Interviewer: A protein surface that mixes charged, polar and greasy side chains is awkward to bind, because every polar group stripped of water needs a new partner. Here that surface belongs to a bacterial hemerythrin, and the binder is a nanobody.

The target sequence is: MAEADIAVLDVRSMPPAVRHGNIFARFESLQSGEHFVLVNDHDPKPLYYQFAAEQAGRFSWTYLEEGPEVWRVRIGRSA

The starting nanobody is: QVQLQESGGGLVQPGGSLRLSCAASGTTFKLNTMGWYRQAPGKERELVASIFVYGDTKYAESVEGRFTISRDNVKNTLYLQMNSLKPEDTAMYYCRDLSRGSWGQGTQVTVSS

This is the structural model for those sequences.
């Protein structure tokens, strides 16, 4: 159960100002080949661009649910 | 601005224990992911343990079962209990606020007979 519990990061209850920092913190804690699912209340497209700029070649990004109310993205560490 | 100050390092024999502390200044401590990193001479800085906003933790395989990360959100203090210490645990240990990217100055842990 413990590994499944850390696979989802739901940021909808977090103040917006701390969401990106905690999402990147979760990503930094991954080993190569690990993933988590981000749950957000809007399209996290700005976050994608930040990953593309800062983590190129080291991340994967797969939309699992695309709104309008709930957005789920599987974010993985590939290297 | 978050400022981080580590303490509790020192010289210890193999098999011994140490408890590291990191005093954080900032009103958002409980909202941030915190962690411990270490850097041995000639090696890259590596993540040892992290504690996430909702209280879940993650450890490097090399320390799992021996190290325990914890936090006190009232005192704004992060802890690392290190048990069954080995010579390969010798390193400078750094407190980090992973959510903000801030680093402490480090505290030296030396495991030697």
């Amino acid at each position: 159960m413990a590994e499944a519990d850390i696979a989802v990061l739901d940021v909808r209850s977090m103040p917006p100002a701390v969401r990106h920092g905690n999402i990147f913190a979760r990503f930094e804690s991954l080993q190569s080949g690990e993933h988590f699912v981000l749950v957000n209340d809007h399209d996290p497209k700005p976050l994608y661009y930040q990953f593309a700029a800062e983590q190129a070649g080291r991340f994967s990004w797969t939309y699992l649910e695309e709104g309008p109310e709930v957005w789920r993205v599987r974010i993985g560490r590939s290297a | 601005q978050v400022q981080l100050q580590e303490s509790g390092g020192g010289l210890v024999q193999p098999g011994g224990s140490l408890r590291l502390s990191c005093a954080a200044s900032g009103t958002t401590f409980k909202l941030n992911t915190m962690g411990w990193y270490r850097q041995a001479p000639g090696k890259e800085r590596e993540l040892v343990a992290s504690i996430f906003v909702y209280g879940d933790t993650k450890y490097a395989e090399s320390v799992e079962g021996r190290f325990t990360i914890s936090r006190d959100n009232v005192k704004n203090t992060l802890y690392l209990q290190m048990n069954s210490l080995k010579p390969e645990d010798t390193a400078m240990y750094y407190c980090r606020d992973l959510s903000r990217g801030s680093w402490g100055q480090g505290t030296q842990v030396t495991v030697s007979s």

How do they meet?

Designer: Mainly along a target helix bearing Asn22, Ala25, Arg26, Glu28 and Ser29, which the three CDR loops and part of the framework engage. Numbering is sequential along each chain, not an antibody scheme. All the structures and changes in binding are computed, not measured.

Interviewer: The first candidate pairs p.Ser50His with p.Ser99Leu. Is binding up, down or flat?

Designer: Down, by prediction. Binder Ser50 in CDR2 only grazes target Ser29, while Ser99 in CDR3 rests against target Gly21 and hydrogen-bonds to Asn22. Leucine's side chain cannot make that bond, but the candidate has no reliable bound structure, and neither mutation can be blamed alone.

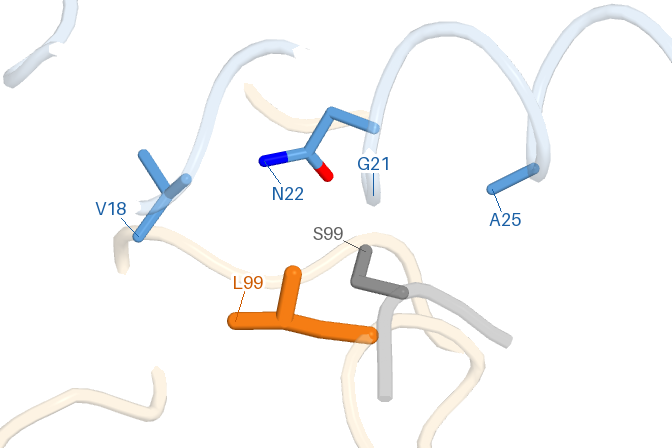
The p.Ser99Leu site, with the old side chain gray, the new one orange, and target Val18, Gly21, Asn22 and Ala25 blue. Throughout, dashed lines are the polar contacts of just the one model drawn; the text counts only contacts that most of the models share.

Interviewer: What about p.Asp56Glu with p.Ser99Thr? Worth it?

Designer: Probably, yes. A gain is predicted, and this becomes the current lead. Thr99 keeps the hydrogen bond to target Asn22 and adds packing against it, plausibly through its extra methyl. In CDR2, position 56 trades a salt bridge with target Arg26 for contact with Asp5 and Ile6, and binder Phe52 also reaches Ile6. Either mutation could carry the gain.

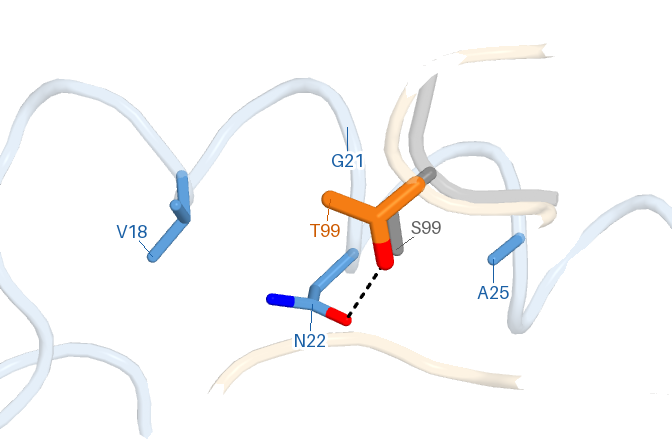
The p.Ser99Thr site beside target Val18, Gly21, Asn22 and Ala25.

Interviewer: Does p.Leu98His leave binding unchanged?

Designer: No, predicted binding falls sharply. Leu98 in CDR3 covers target Ala25, a small nonpolar spot on the helix. A polar, rigid imidazole probably suits that spot poorly, though its placement is uncertain.

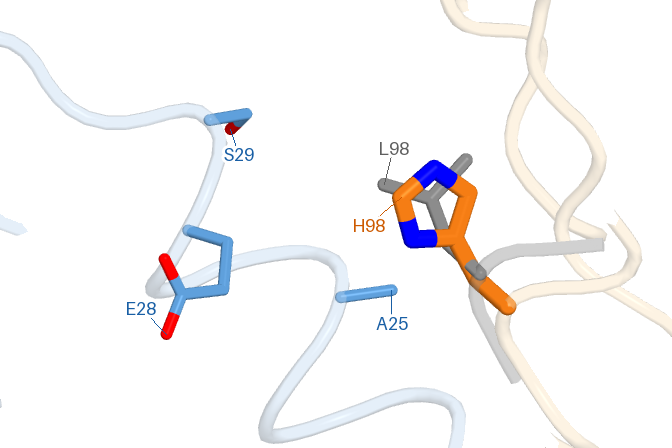
The p.Leu98His site with target Ala25, Glu28 and Ser29.

Interviewer: Would p.Ser50Thr with p.Phe52Ser hurt how the binder sticks?

Designer: Yes, it's predicted to hurt badly. In the current lead's CDR2, Ser50 hydrogen-bonds to target Ser29, and Phe52 lies across target Ile6, Arg26 and Ser29. Serine could hardly fill that ring's space, but with paired mutations and no dependable pose, the cause remains an inference.

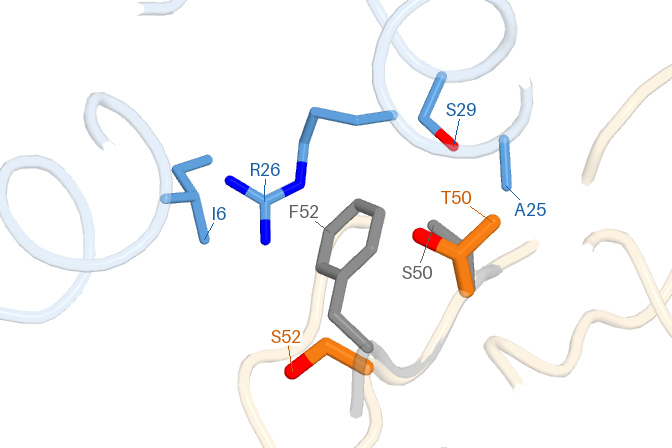
Mutations p.Phe52Ser and p.Ser50Thr laid onto the earlier design's pose, near target Ile6, Ala25, Arg26 and Ser29.

Interviewer: Up, down or flat after p.Lys58Arg?

Designer: Down, the prediction says. Arginine keeps this CDR2 position's salt bridge to target Glu34 but loses lysine's contact with target Ser29, and binder Ser50 loses its hydrogen bond there too. Side-chain shape seems to matter as well as charge.

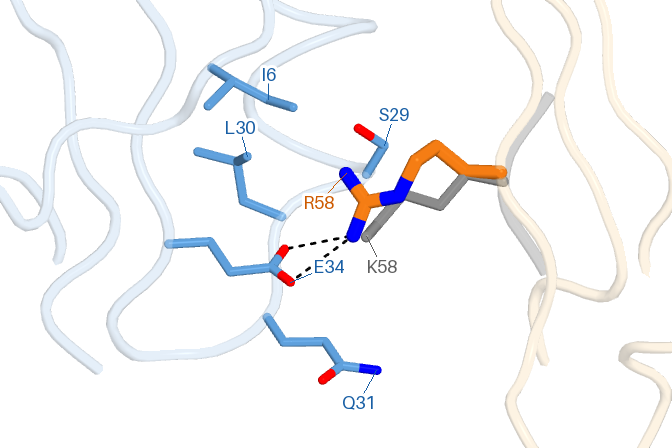
The p.Lys58Arg site among target Ile6, Ser29, Leu30, Gln31 and Glu34.

Interviewer: Is p.Ser50Glu with p.Tyr54Phe worth making?

Designer: Probably not; a large drop is predicted. Tyr54 in CDR2 hydrogen-bonds to target Ser13 and the Asp10 backbone while leaning on Met14. Phenylalanine lacks its hydroxyl, and glutamate at 50 would bring bulk and charge near target Ser29. Either could hurt, and no trustworthy structure emerges to tell them apart.

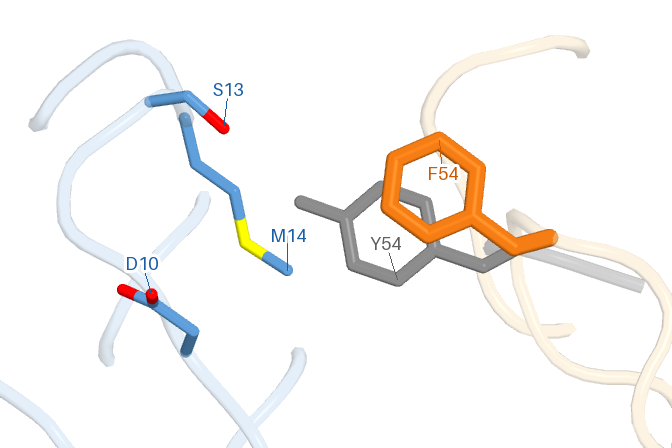
Mutation p.Tyr54Phe laid onto the earlier design's pose, with target Asp10, Ser13 and Met14.

Interviewer: Does binding stay the same with p.Thr33Phe and p.Lys58Phe?

Designer: No, it's expected to fall steeply. Thr33 in CDR1 touches target Ala25 and hydrogen-bonds to Asn22 through both backbone and side chain. The two rings remove that hydroxyl and the charge that pairs Lys58 with target Glu34. Where they would settle is unclear.

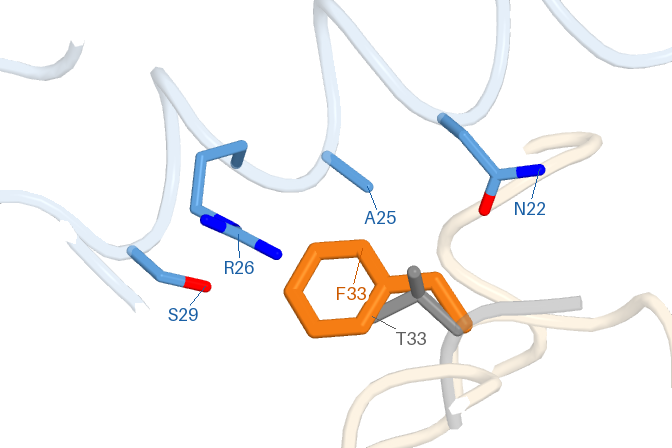
Mutation p.Thr33Phe laid onto the earlier design's pose, by target Asn22, Ala25, Arg26 and Ser29.

Interviewer: Would p.Leu98Arg weaken the grip?

Designer: Yes, it's predicted to. Arg98 leaves target Ala25 and hydrogen-bonds to Ser29. Binder Leu47, Ser50 and Lys58 lose their previous contacts with that serine, although Lys58 gains a bond to its backbone and Glu56 a salt bridge to target Arg26. The new polar links apparently don't repay what is lost.

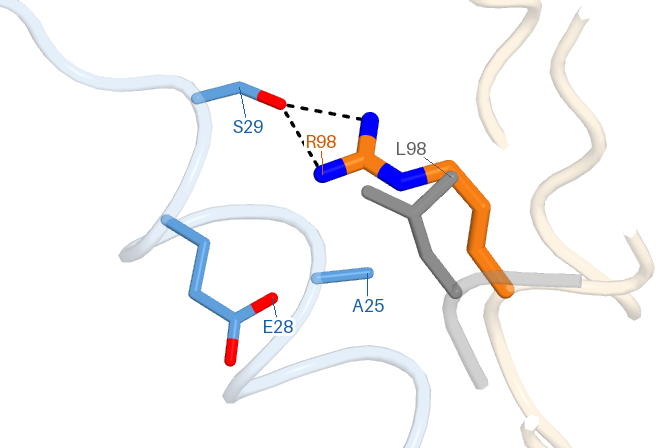
The p.Leu98Arg site with target Ala25, Glu28 and Ser29.

Interviewer: And p.Phe52Asn: up, down or flat?

Designer: Far down in the prediction, with no convincing bound arrangement. This time the ring spanning target Ile6, Arg26 and Ser29 is replaced on its own. That suggests position 52 needs a broad nonpolar surface, which a small amide cannot offer.

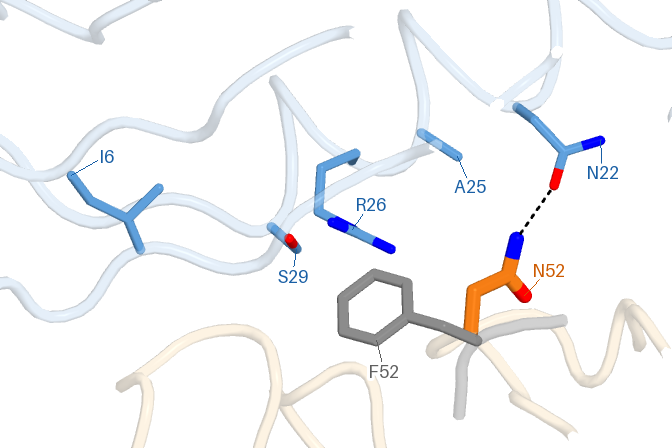
The p.Phe52Asn site among target Ile6, Asn22, Ala25, Arg26 and Ser29.

Interviewer: Is p.Ser50Pro worth it?

Designer: Probably, yes. Predicted binding rises, and proline joins the current lead. The hydrogen bond from position 50 to target Ser29 gives way to a glancing touch, while binder Lys58 switches from resting on Ser29 to bonding with its backbone. Proline may steady CDR2 in a useful shape, though the contacts alone don't establish that.

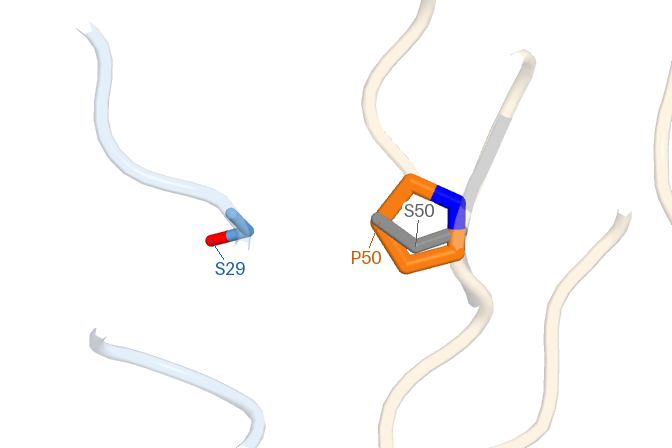
The p.Ser50Pro site next to target Ser29.

Interviewer: Do p.Leu31Tyr and p.Arg96Lys together leave binding unchanged?

Designer: No, modelled binding goes down. Position 31 in CDR1 still touches target Pro15 and keeps its backbone hydrogen bond to Asn22. Position 96 in CDR3 still forms a salt bridge with target Glu28. The contacts don't explain this loss.

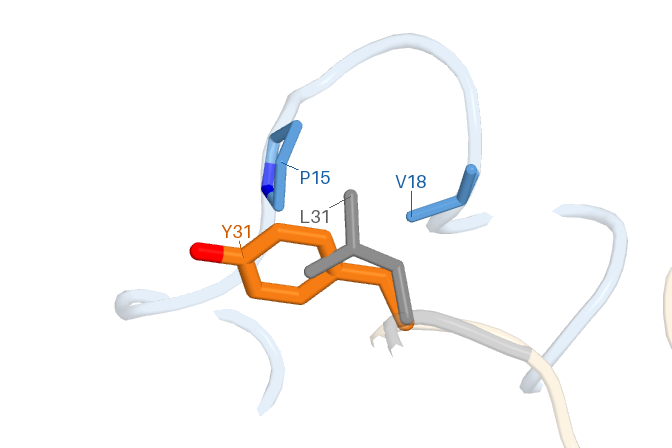
The p.Leu31Tyr site near target Pro15 and Val18.

Interviewer: Would p.Leu31Tyr hurt if paired with p.Thr99Val?

Designer: Yes, that pair is predicted to hurt. Tyr31 again preserves leucine's contacts. Valine resembles threonine in shape and touches target Val18, Gly21 and Asn22, but cannot keep the hydrogen bond to Asn22. Binder Glu56 also slips off target Ile6. The missing hydroxyl is a reasonable suspect, though it isn't isolated here.

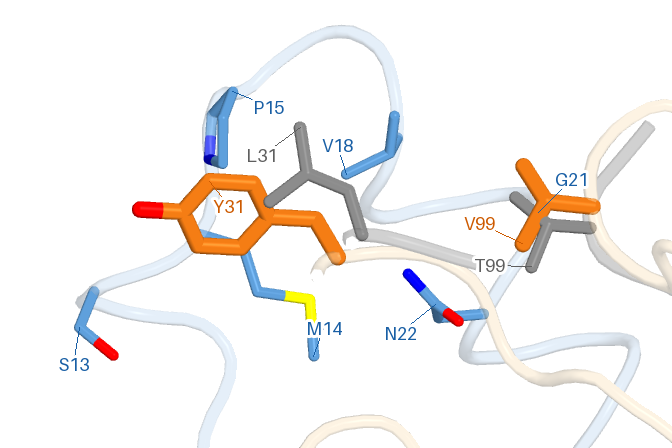
Mutations p.Thr99Val and p.Leu31Tyr with target Ser13, Met14, Pro15, Val18, Gly21 and Asn22.

Interviewer: Binding after p.Thr33Ile: up, down or flat?

Designer: A steep fall is predicted, and the complex cannot be placed with confidence. Isoleucine keeps threonine's branching but is larger and has no hydroxyl for target Asn22. Together with the phenylalanine candidate, this suggests that the space beside target Ala25 favors something small that can hydrogen-bond.

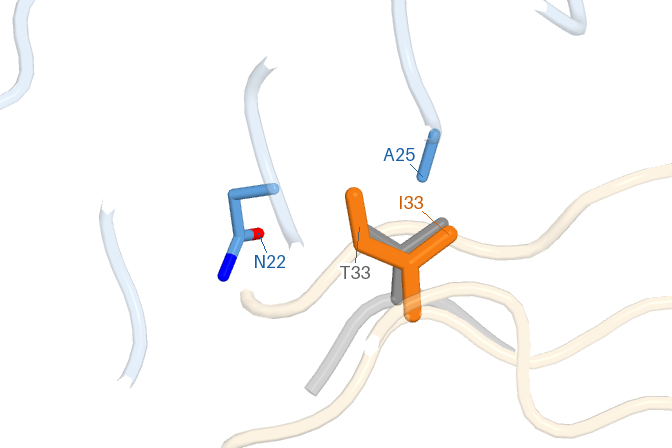
The p.Thr33Ile site beside target Asn22 and Ala25.

Interviewer: Would p.Tyr54Leu be worthwhile?

Designer: Probably not; binding is predicted to fall. Leucine finds no lasting contact, so the hydrogen bonds to target Asp10 and Ser13 disappear along with the packing against Met14. Tyrosine's reach and polar tip seem to suit this spot better than a plain greasy chain.

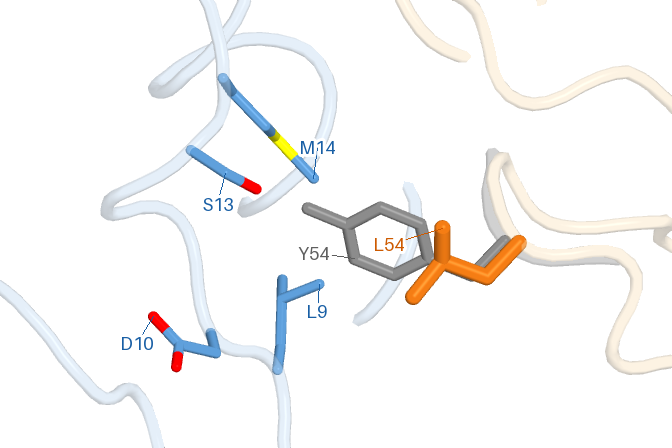
The p.Tyr54Leu site with target Leu9, Asp10, Ser13 and Met14.

Interviewer: Does p.Leu31Tyr with p.Asn32Tyr leave binding where it is?

Designer: Yes, it's predicted to be about the same, so the current lead stays. Tyr31 keeps the existing contacts, and its CDR1 neighbor Tyr32 settles against target Val18, which asparagine only brushes. Binder Val53 gains contact with target Asn22, and Lys58 with target Ile6, but framework Tyr37 loses its hydrogen bond to target Glu28. These changes may cancel.

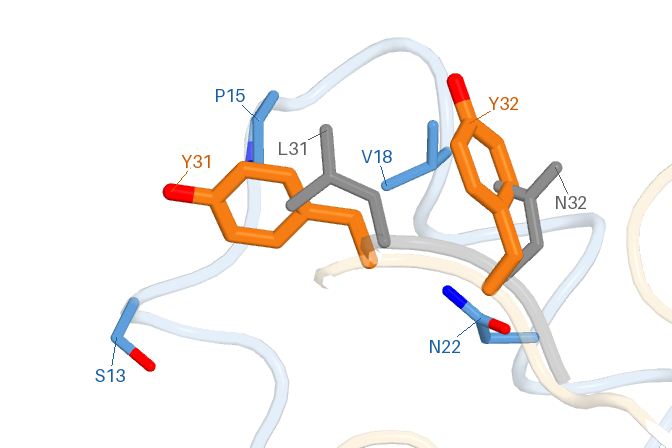
Mutations p.Leu31Tyr and p.Asn32Tyr near target Ser13, Pro15, Val18 and Asn22.

Interviewer: Would p.Gly101Arg hurt binding?

Designer: No, it's predicted to help, and it enters the current lead. Gly101 in CDR3 has no stable target contact, whereas arginine's long, positive side chain forms a salt bridge with target Glu54. Packing also grows elsewhere: binder Leu31, Lys58 and Leu98 now meet target Val18, Ile6 and Glu28, respectively.

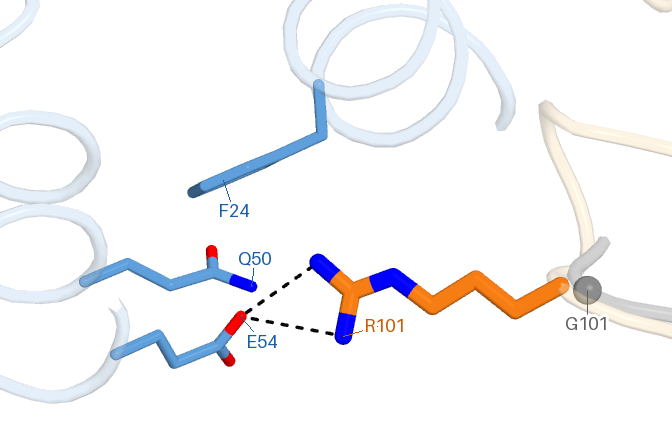
The p.Gly101Arg site with target Phe24, Gln50 and Glu54.

Interviewer: From there, is p.Arg101Ser up, down or flat?

Designer: Down, as modelled. Short, neutral serine loses the bridge to target Glu54 and finds no replacement, and binder Leu98 comes away from target Glu28. This supports the idea that arginine's charge and reach matter, beyond simply replacing a flexible glycine.

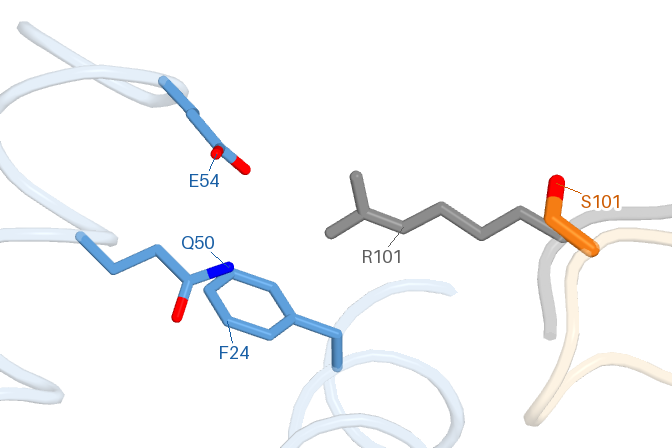
The p.Arg101Ser site with target Phe24, Gln50 and Glu54.

Interviewer: How about p.Arg96Pro? Worth it?

Designer: Probably not; the predicted loss is large. The salt bridge to target Glu28 vanishes, binder Leu98 loses target Ala25 and Glu28, and Lys58 loses target Ile6. Besides removing a charge, proline may distort the base of CDR3, which would account for the wider disruption.

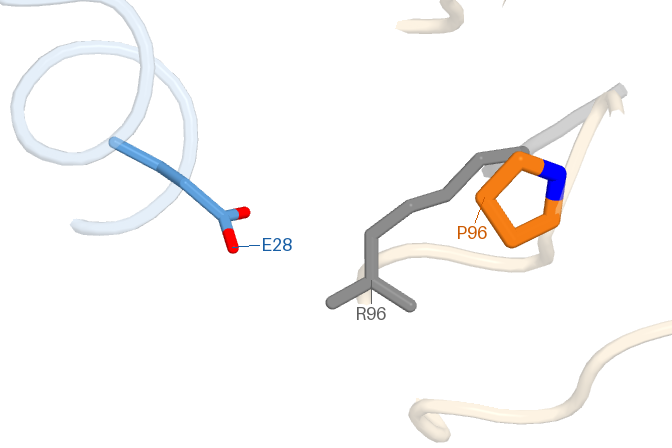
The p.Arg96Pro site beside target Glu28.

Interviewer: Does p.Thr99His leave binding unchanged?

Designer: No, computed binding drops sharply. Histidine touches target Val18 and Gly21 but gives up both packing and hydrogen bonding with Asn22, and binder Leu98 loses target Glu28. The ring is probably too bulky to put a polar atom where threonine holds its hydroxyl.

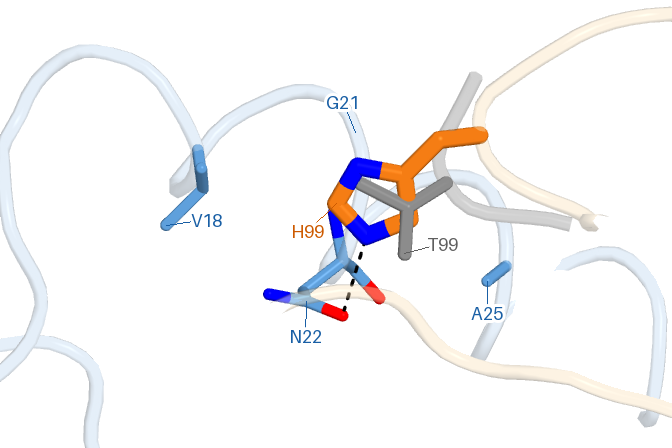
The p.Thr99His site among target Val18, Gly21, Asn22 and Ala25.

Interviewer: Which design comes out best overall?

Designer: The one carrying p.Ser50Pro, p.Asp56Glu, p.Ser99Thr and p.Gly101Arg. It is predicted to bind far better than the starting nanobody, and its interface is modelled with confidence.

Its sequence is: QVQLQESGGGLVQPGGSLRLSCAASGTTFKLNTMGWYRQAPGKERELVAPIFVYGETKYAESVEGRFTISRDNVKNTLYLQMNSLKPEDTAMYYCRDLTRRSWGQGTQVTVSS

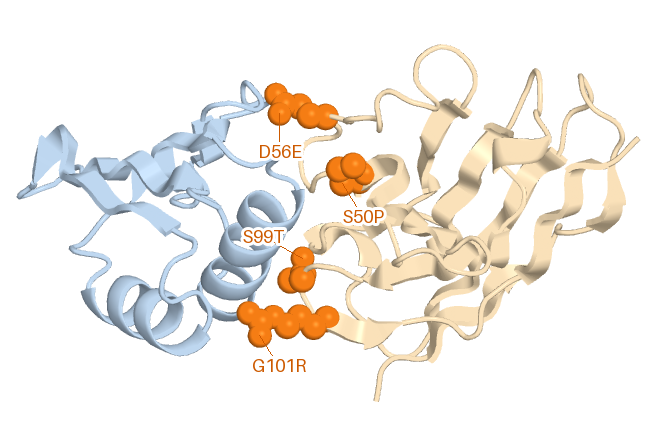
The whole final complex, with the target pale blue, the binder pale orange, and side chains that differ from the start as orange spheres.

Interviewer: So what does this target want from a binder?

Designer: The predictions favor small hydroxyl-bearing side chains at binder positions 33 and 99, both hydrogen-bonding to target Asn22. They favor nonpolar cover from Leu98 over target Ala25 and from Phe52 across target Ile6, Arg26 and Ser29, with Tyr54 reaching target Asp10, Ser13 and Met14.

Around those, they favor positive charges facing the target's glutamates: binder Arg96 with Glu28, Lys58 with Glu34, and Arg101 with Glu54. Proline suits position 50. Glu56, which ends up against target Ala4, is supported only in combination with Thr99.

They argue against bulk at 33 or 99, polar replacements at 52 or 98, leucine at 54 and proline at 96. Even a swap that preserves charge can cost predicted binding, as arginine does at 58, so each side chain needs a suitable shape as well as suitable chemistry.